Target, the endoribonuclease YbeY from Actinomycetes: MSIDVANESGREVDENALVDLAGFVLGRLRIHPLAELSLLLVDEAAMTELHERWMDEPGPTDVLSFPMDELRPAPDEADEPQQGLLGDVVLCPQVAARQAHKAGHSPEQELELLCTHGILHLLGYDHAEPEEHTEMFGLQDELLREWRAGRGVATGSAGAGPGESGGETTP

Starting binder, a nanobody: EVQLVESGGGVVQPGGSLRLSCVASRIQMARVINAWYRQTPGNQRDWLATIIQPEITIYADSVKGRFTVSRDNAKNTVYLQMNSLRPEDTALYYCRDLHLAYWGQGTLVTVSS

The two are predicted to dock like this:
């Protein structure tokens, strides 16, 4: 696996889950399994500095993507996938936590969404047109649903009734 | 095999300065995220500073203003300039390459009178 994560945010994050999600996204989109990606989690002060220096915009943001090689989903399944340096996705757990509260889901779910979003940007997805916006967010939602459904067996939830999750069963 | 080699550690008085170096073989550090960490006995490695292309730098609060990370692409070397050193900066210092998950071997810094 050529995906690595560093948590420089000072907040507790399930880093293994994010690496697993990133691997799922790249594999589902037929990117070479040895494509190199780094995930960096930073605090709000560091994200503010990155956002200002990289985008010339004040204040923090939730995710930044630093593309390197132009790796794209293979439109033809018969073609060999490209190995290379995809780039970096930088996340701010503090900003994600605030957005999660507003959105009514967990900070972990928000980080998963932002990580997926950042990877799609590295792969050249864009939202310049309304149809591209719908396609990108539709794909993002599909990927997250598929990945979470696969994890649902592993995370185990008794009944999964309205709004309630039991504890996890792990070995 | 990729190797990261830290150097420049040693004994220095409080208030002094040291410059650490991290040299990589068989990779070009200019294209990857590099970070510095330190570790005291019995503790986890603490993040200190990170350099991202194109030389965007970020720092842990404990060292901001005192430590500076930089990169010399021609020498394939990342540096950590440490100023205003304090006894609590005594540690084994590590370089890391995030894209390839490589660690250096560490260099010892001792700050004491």
């Amino acid at each position: 696996m050529s995906i690595d994560v560093a948590n420089e945010s000072g907040r507790e994050v399930d880093e293994n889950a994010l690496v697993d999600l990133a691997g799922f996204v790249l594999g589902r989109l037929r990117i070479h399994p040895l494509a190199e990606l780094s995930l960096l989690l930073v605090d709000e002060a560091a994200m503010t500095e990155l956002h200002e220096r990289w985008m010339d915009e004040p204040g923090p943001t939730d995710v930044l993507s630093f593309p390197m090689d132009e790796l794209r989903p293979a439109p033809d399944e018969a073609d060999e996938p490209q190995q290379g340096l995809l780039g970096d996705v930088v996340l701010c757990p503090q900003v994600a936590a605030r957005q999660a509260h507003k959105a009514g889901h967990s900070p972990e779910q928000e980080l998963e969404l932002l990580c997926t979003h950042g990877i799609l940007h590295l792969l050249g997805y864009d939202h310049a047109e309304p149809e591209e916006h719908t396609e990108m967010f539709g794909l993002q939602d599909e990927l997250l649903r598929e990945w979470r459904a696969g994890r649902g067996v592993a995370t185990g939830s008794a009944g999964a009734g309205p709004g309630e999750s039991g504890g996890e069963t792990t070995p | 095999e990729v190797q990261l080699v830290e150097s420049g550690g040693g004994v220095v008085q409080p208030g002094g300065s040291l410059r650490l170096s991290c040299v990589a073989s068989r990779i070009q550090m200019a294209r990857v995220i590099n970070a510095w960490y330190r570790q005291t006995p019995g503790n986890q490695r603490d993040w200190l500073a990170t350099i991202i292309q194109p030389e965007i730098t970020i720092y842990a609060d404990s060292v901001k203003g005192r430590f500076t990370v930089s990169r010399d692409n021609a020498k394939n070397t990342v540096y950590l300039q440490m100023n205003s050193l304090r006894p609590e900066d005594t540690a084994l210092y590590y370089c890391r390459d995030l894209h390839l998950a490589y660690w250096g071997q560490g260099t010892l810094v001792t700050v004491s009178s």

The site combined a strand surface, including target Asp4, Ser38, Leu40, Phe66 and Asp88, with a helix bearing Leu50 and Trp54. The nanobody met it through all three CDR loops and some framework residues. Numbering runs sequentially along each chain, without an antibody scheme. All structures and binding outcomes here were computed, and none was measured.

## Trial 1

The predicted outcome of Ile33→Asn with Pro54→Trp was a loss of binding. Binder Ile33 had rested against target Asp88, and Pro54 against target Trp54. The variant could not be placed reliably, and the start remained the running best.

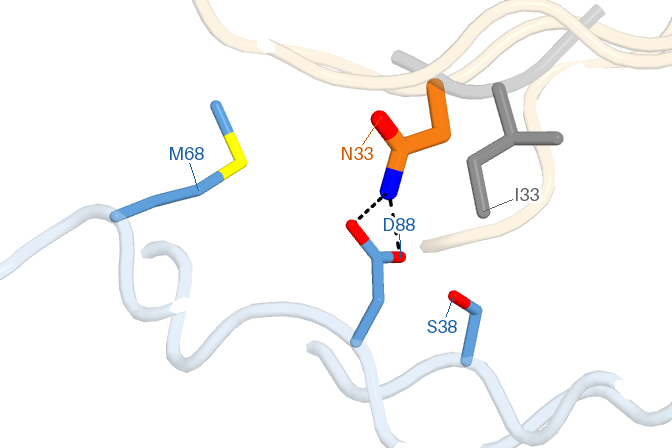
Ile33→Asn near target Ser38, Met68 and Asp88, with the old side chain gray, the new orange and target residues blue. These views use one predicted model apiece and draw its polar contacts as dashes; the discussion ignores those that don't recur across predictions.

## Trial 2

With Ile58→Gly and His99→Tyr, modelled binding worsened. Glycine removed the side chain touching target Leu50, while tyrosine replaced a histidine hydrogen-bonded to target Asp88. No dependable complex emerged, and both were dropped.

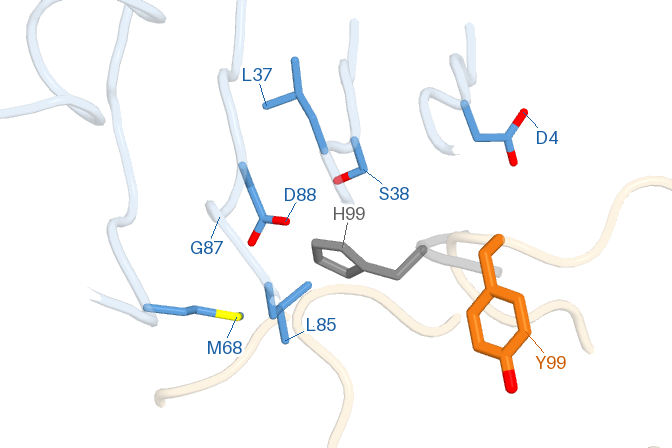
His99→Tyr laid onto the earlier pose, near target Ser38, Leu85 and Asp88.

## Trial 3

For Ile33→Arg, Ile52→Leu, Gln53→Leu and Pro54→Ser, the computed binding verdict was much improved. The pose shifted, and Arg33 left target Asp88 for a salt bridge with Asp4. In CDR2, Leu52 settled against target Leu40 and Asp88, while the backbones of Leu53 and Ser54 hydrogen-bonded to Asp88, as did the serine side chain. Binder Arg31 exchanged target Asp69 for Glu36.

Unlike proline, serine has a backbone NH and a hydroxyl to offer a carboxylate. That plausibly helped, though no substitution was isolated. All four entered the running best.

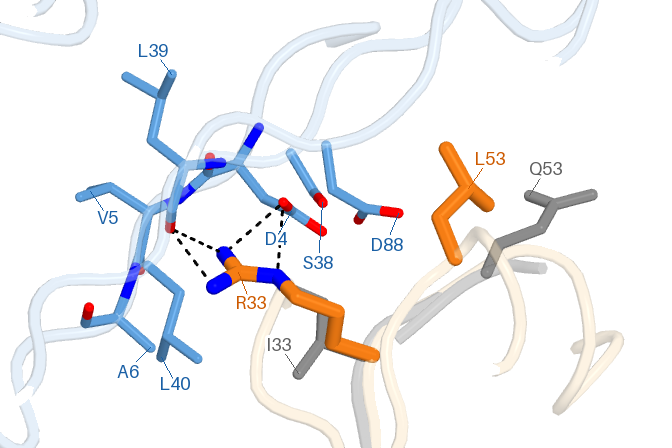
Gln53→Leu and Ile33→Arg, with the old binder laid onto the new pose, near target Asp4, Ser38 and Asp88.

## Trial 4

The variant with Val32→Ser, Ser54→Gly, Ile56→Val and Tyr59→Leu was predicted to be strongly affinity-lowering. Binder positions 32 and 59 had made little contact, while Ile56 had lain against target Trp54 and Phe66. Glycine removed the hydroxyl bonded to Asp88, a possible cause, but the variant's placement was uncertain. None was kept.

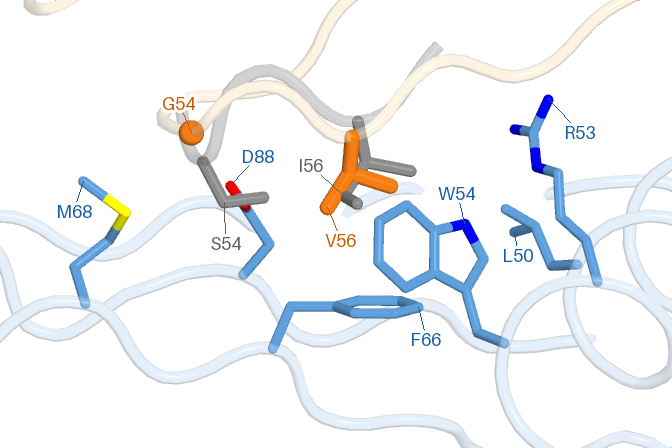
Ile56→Val and Ser54→Gly near target Trp54, Phe66 and Asp88.

## Trial 5

Leu52→Pro, Leu53→Asn, Ser54→Arg and Ile56→Val brought a large predicted loss of binding. The first three rewrote the segment holding target Asp88, where proline may have distorted the backbone. No trustworthy arrangement was found, and the set was discarded.

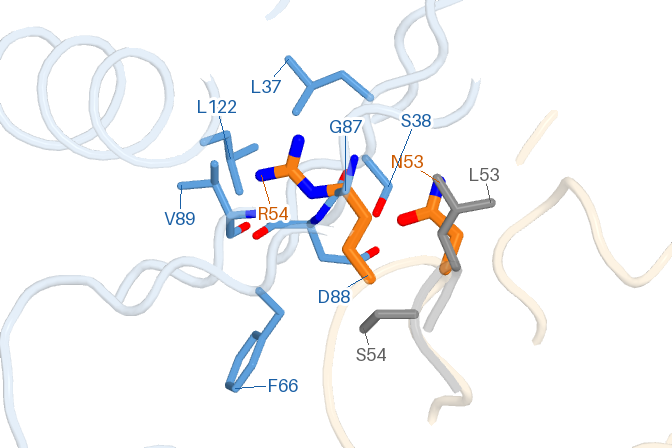
Leu53→Asn and Ser54→Arg laid onto the earlier pose, near target Ser38, Phe66 and Asp88.

## Trial 6

With Arg31→Thr and Leu52→Ile, modelled binding worsened sharply. Threonine could not replace the salt bridge to target Glu36, and isoleucine branches closer to the backbone, perhaps fitting Leu40 less well. The binder's position was unresolved, and neither was retained.

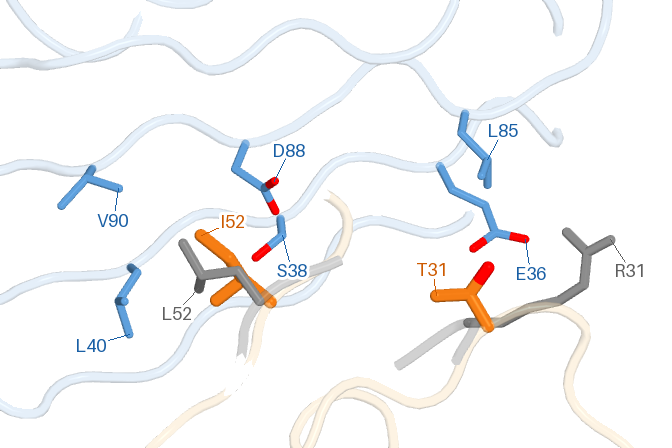
Leu52→Ile and Arg31→Thr near target Glu36, Leu40 and Asp88.

## Trial 7

For Ser54→Leu and Tyr59→Leu, the computed verdict was much worse binding, without a reliable complex. Binder Tyr59 had only grazed target Ala46, so losing the serine's bond to Asp88 seemed the likelier cause. Both were dropped.

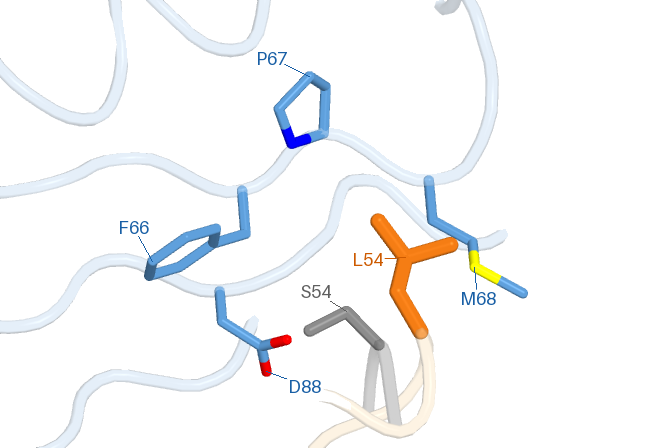
Ser54→Leu near target Phe66, Met68 and Asp88.

## Trial 8

The variant with Thr50→Met and Leu53→Asn was predicted to be affinity-preserving. Met50 reached target Glu8, which binder Tyr37 and Trp47 no longer touched. Asn53 kept contact with target Met68 but lost Glu36, Gly87 and the backbone bond to Asp88. Leucine thus appeared replaceable here, but the running best stood.

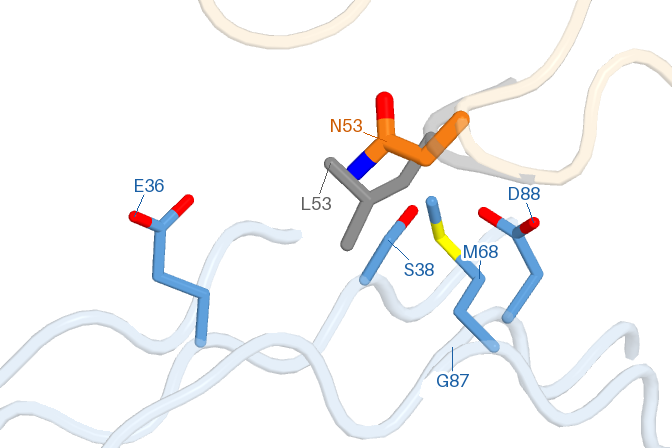
Leu53→Asn near target Glu36, Met68 and Asp88.

## Trial 9

The expected outcome of Leu52→Met, Ser54→Tyr, Leu98→Ile and His99→Ala was a large loss of binding. These disturbed both the CDR2 hold on target Asp88 and the CDR3 contacts with Ala6 and Asp4. No convincing fit remained to separate their effects, and none was kept.

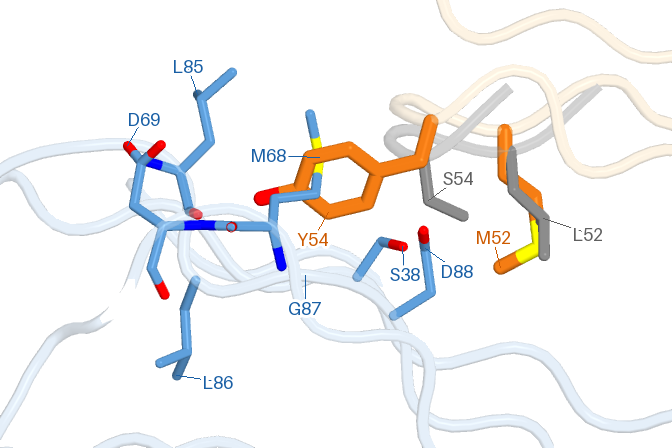
Ser54→Tyr and Leu52→Met laid onto the earlier pose, near target Ser38, Met68 and Asp88.

## Trial 10

With Arg31→Ile, Arg33→Val, Leu53→Asn and Ile58→Met, predicted binding worsened greatly. The binder could not be positioned with certainty. Since Asn53 had been tolerated before, suspicion fell more on the arginines, which had paired with target Glu36 and Asp4, or on methionine beside Leu40 and Leu50. The set was discarded.

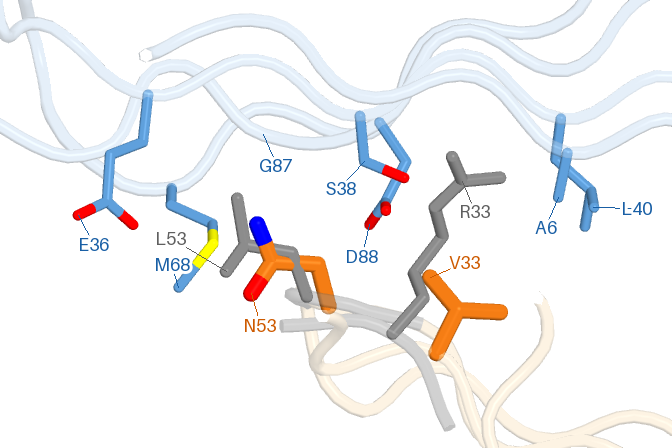
Leu53→Asn and Arg33→Val near target Glu36, Ser38 and Asp88.

## Trial 11

For Ile56→Thr and His99→Tyr, the modelled verdict was much worse binding. Threonine brought a hydroxyl to a position facing target Trp54 and Phe66, and tyrosine added bulk near Asp4. Either might have hurt. No credible complex formed, and both were dropped.

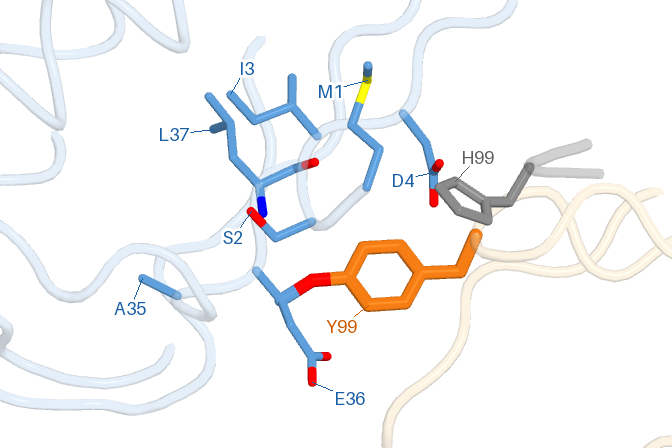
His99→Tyr near target Asp4 and Glu36.

## Trial 12

The variant with Arg31→Tyr and Leu52→Ser was predicted to be strongly affinity-lowering. It gave up the charge facing target Glu36 and the hydrophobic side chain against Leu40. Its placement was unreliable, and the running best stood.

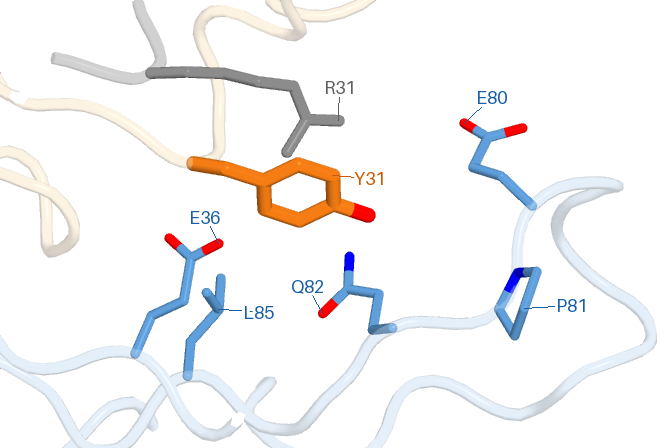
Arg31→Tyr near target Glu36 and Leu85.

## Trial 13

The computed outcome of Ile58→Val with His99→Lys was a large gain in binding. Valine preserved the contacts with target Leu40 and Leu50. Lysine stayed against target Asp4 and added a salt bridge to Glu36, while binder Thr50 settled against Leu40. Being longer and more reliably charged than histidine, lysine plausibly suited this acidic patch, although it was not tested alone. Both joined the running best.

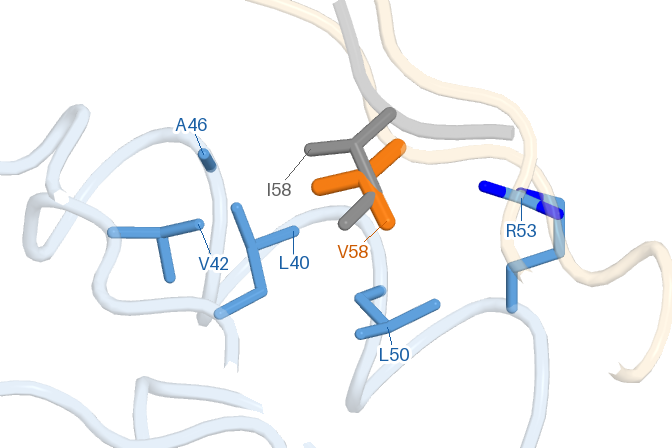
Ile58→Val near target Leu40 and Leu50.

## Trial 14

With Ile56→Val and Leu98→Gln, predicted binding improved. Valine still touched target Trp54 and Phe66, suggesting that it had not been the main problem in trials 4 and 5. Position 98 moved from target Ala6 to Asp4, where a polar amide may be more comfortable than leucine. Both were carried forward.

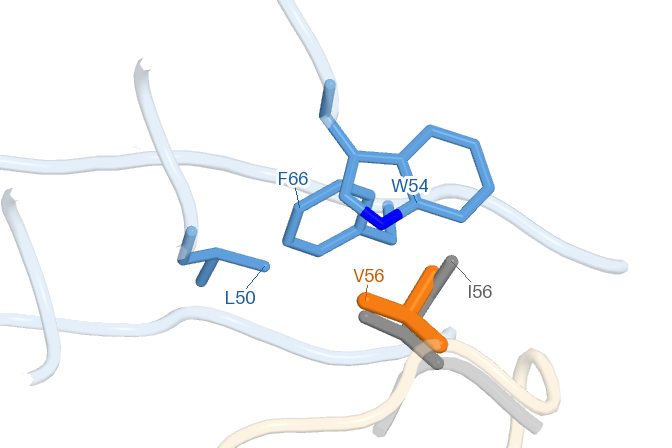
Ile56→Val near target Leu50, Trp54 and Phe66.

## Trial 15

For Val58→Asn and Tyr59→Glu, the computed verdict was much worse binding. Asn58 abandoned target Leu40 and Leu50 to hydrogen-bond with Glu8, and Glu59 made no steady contact. Binder Trp47 and Thr50 also bonded to Glu8, but Tyr37 lost its bond there, and Arg33 lost those to target Ser38 and Leu39. The new bonds apparently did not repay these losses, and neither substitution was kept.

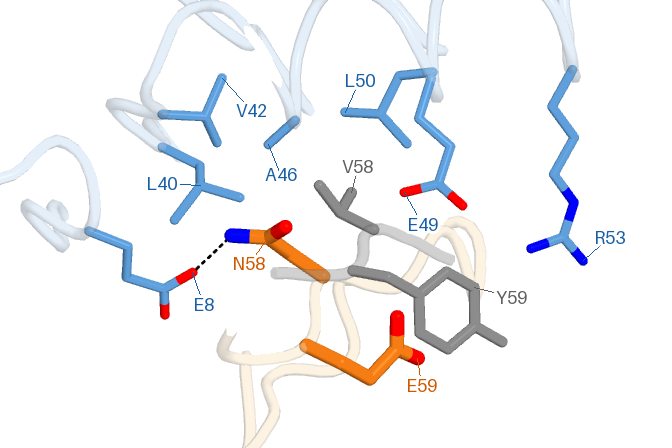
Val58→Asn and Tyr59→Glu near target Glu8, Leu40 and Leu50.

## Trial 16

The variant with Arg31→Asn and Val58→Met was predicted to be strongly affinity-lowering. Asn31 still touched target Leu85 but lost the Glu36 salt bridge. Met58 additionally reached target Val42, yet binder Thr50 and Leu52 came away from Leu40, perhaps displaced by the longer side chain. A salt bridge from binder Lys64 to target Glu49 did not rescue the variant, which was discarded.

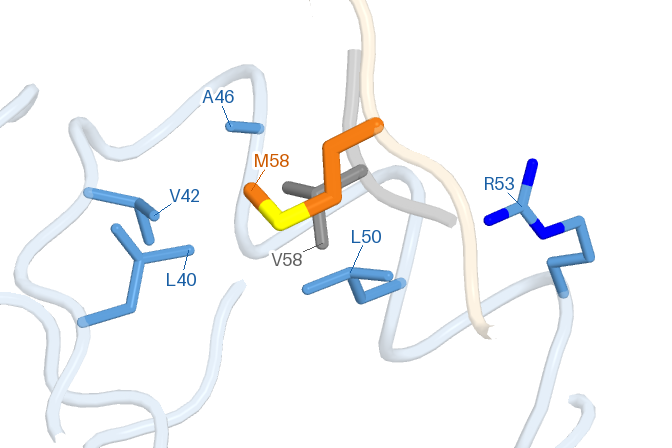
Val58→Met near target Leu40, Val42 and Leu50.

## The final design

The best design overall came from trial 14, with a confidently modelled interface and far better predicted binding than the start.

Final sequence: EVQLVESGGGVVQPGGSLRLSCVASRIQMARVRNAWYRQTPGNQRDWLATILLSEVTVYADSVKGRFTVSRDNAKNTVYLQMNSLRPEDTALYYCRDQKLAYWGQGTLVTVSS

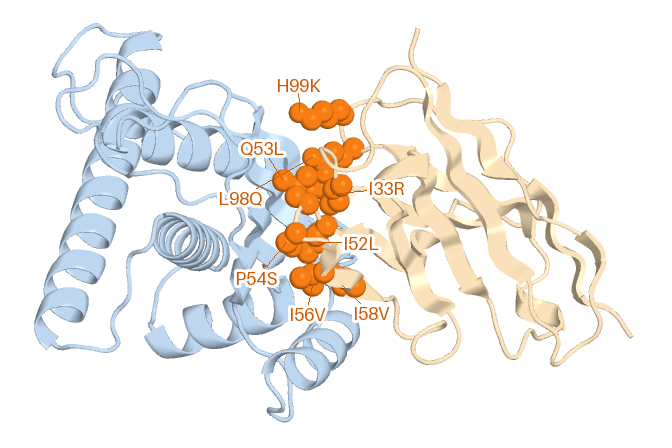
The final complex, with the target pale blue, the binder pale orange and side chains differing from the start as orange spheres.

The predictions favored positive binder residues against the target's acidic strands: Arg33 at Asp4, and Arg31 and Lys99 at Glu36, with polar Gln98 alongside. At target Asp88 they favored small, hydrogen-bonding Ser54 and the neighbouring CDR2 backbone. The hydrophobic surface suited aliphatic side chains of modest size: Leu52 against target Leu40 and Phe66, Val56 against Trp54 and Phe66, and Val58 against Leu40 and Leu50.

They disfavored variants that removed the arginines, replaced Leu52 or Ser54, put tyrosine at 99, or placed polar residues at 56 or 58, as well as those with glycine or methionine at 58. Because substitutions always came in groups, these preferences remained inferences.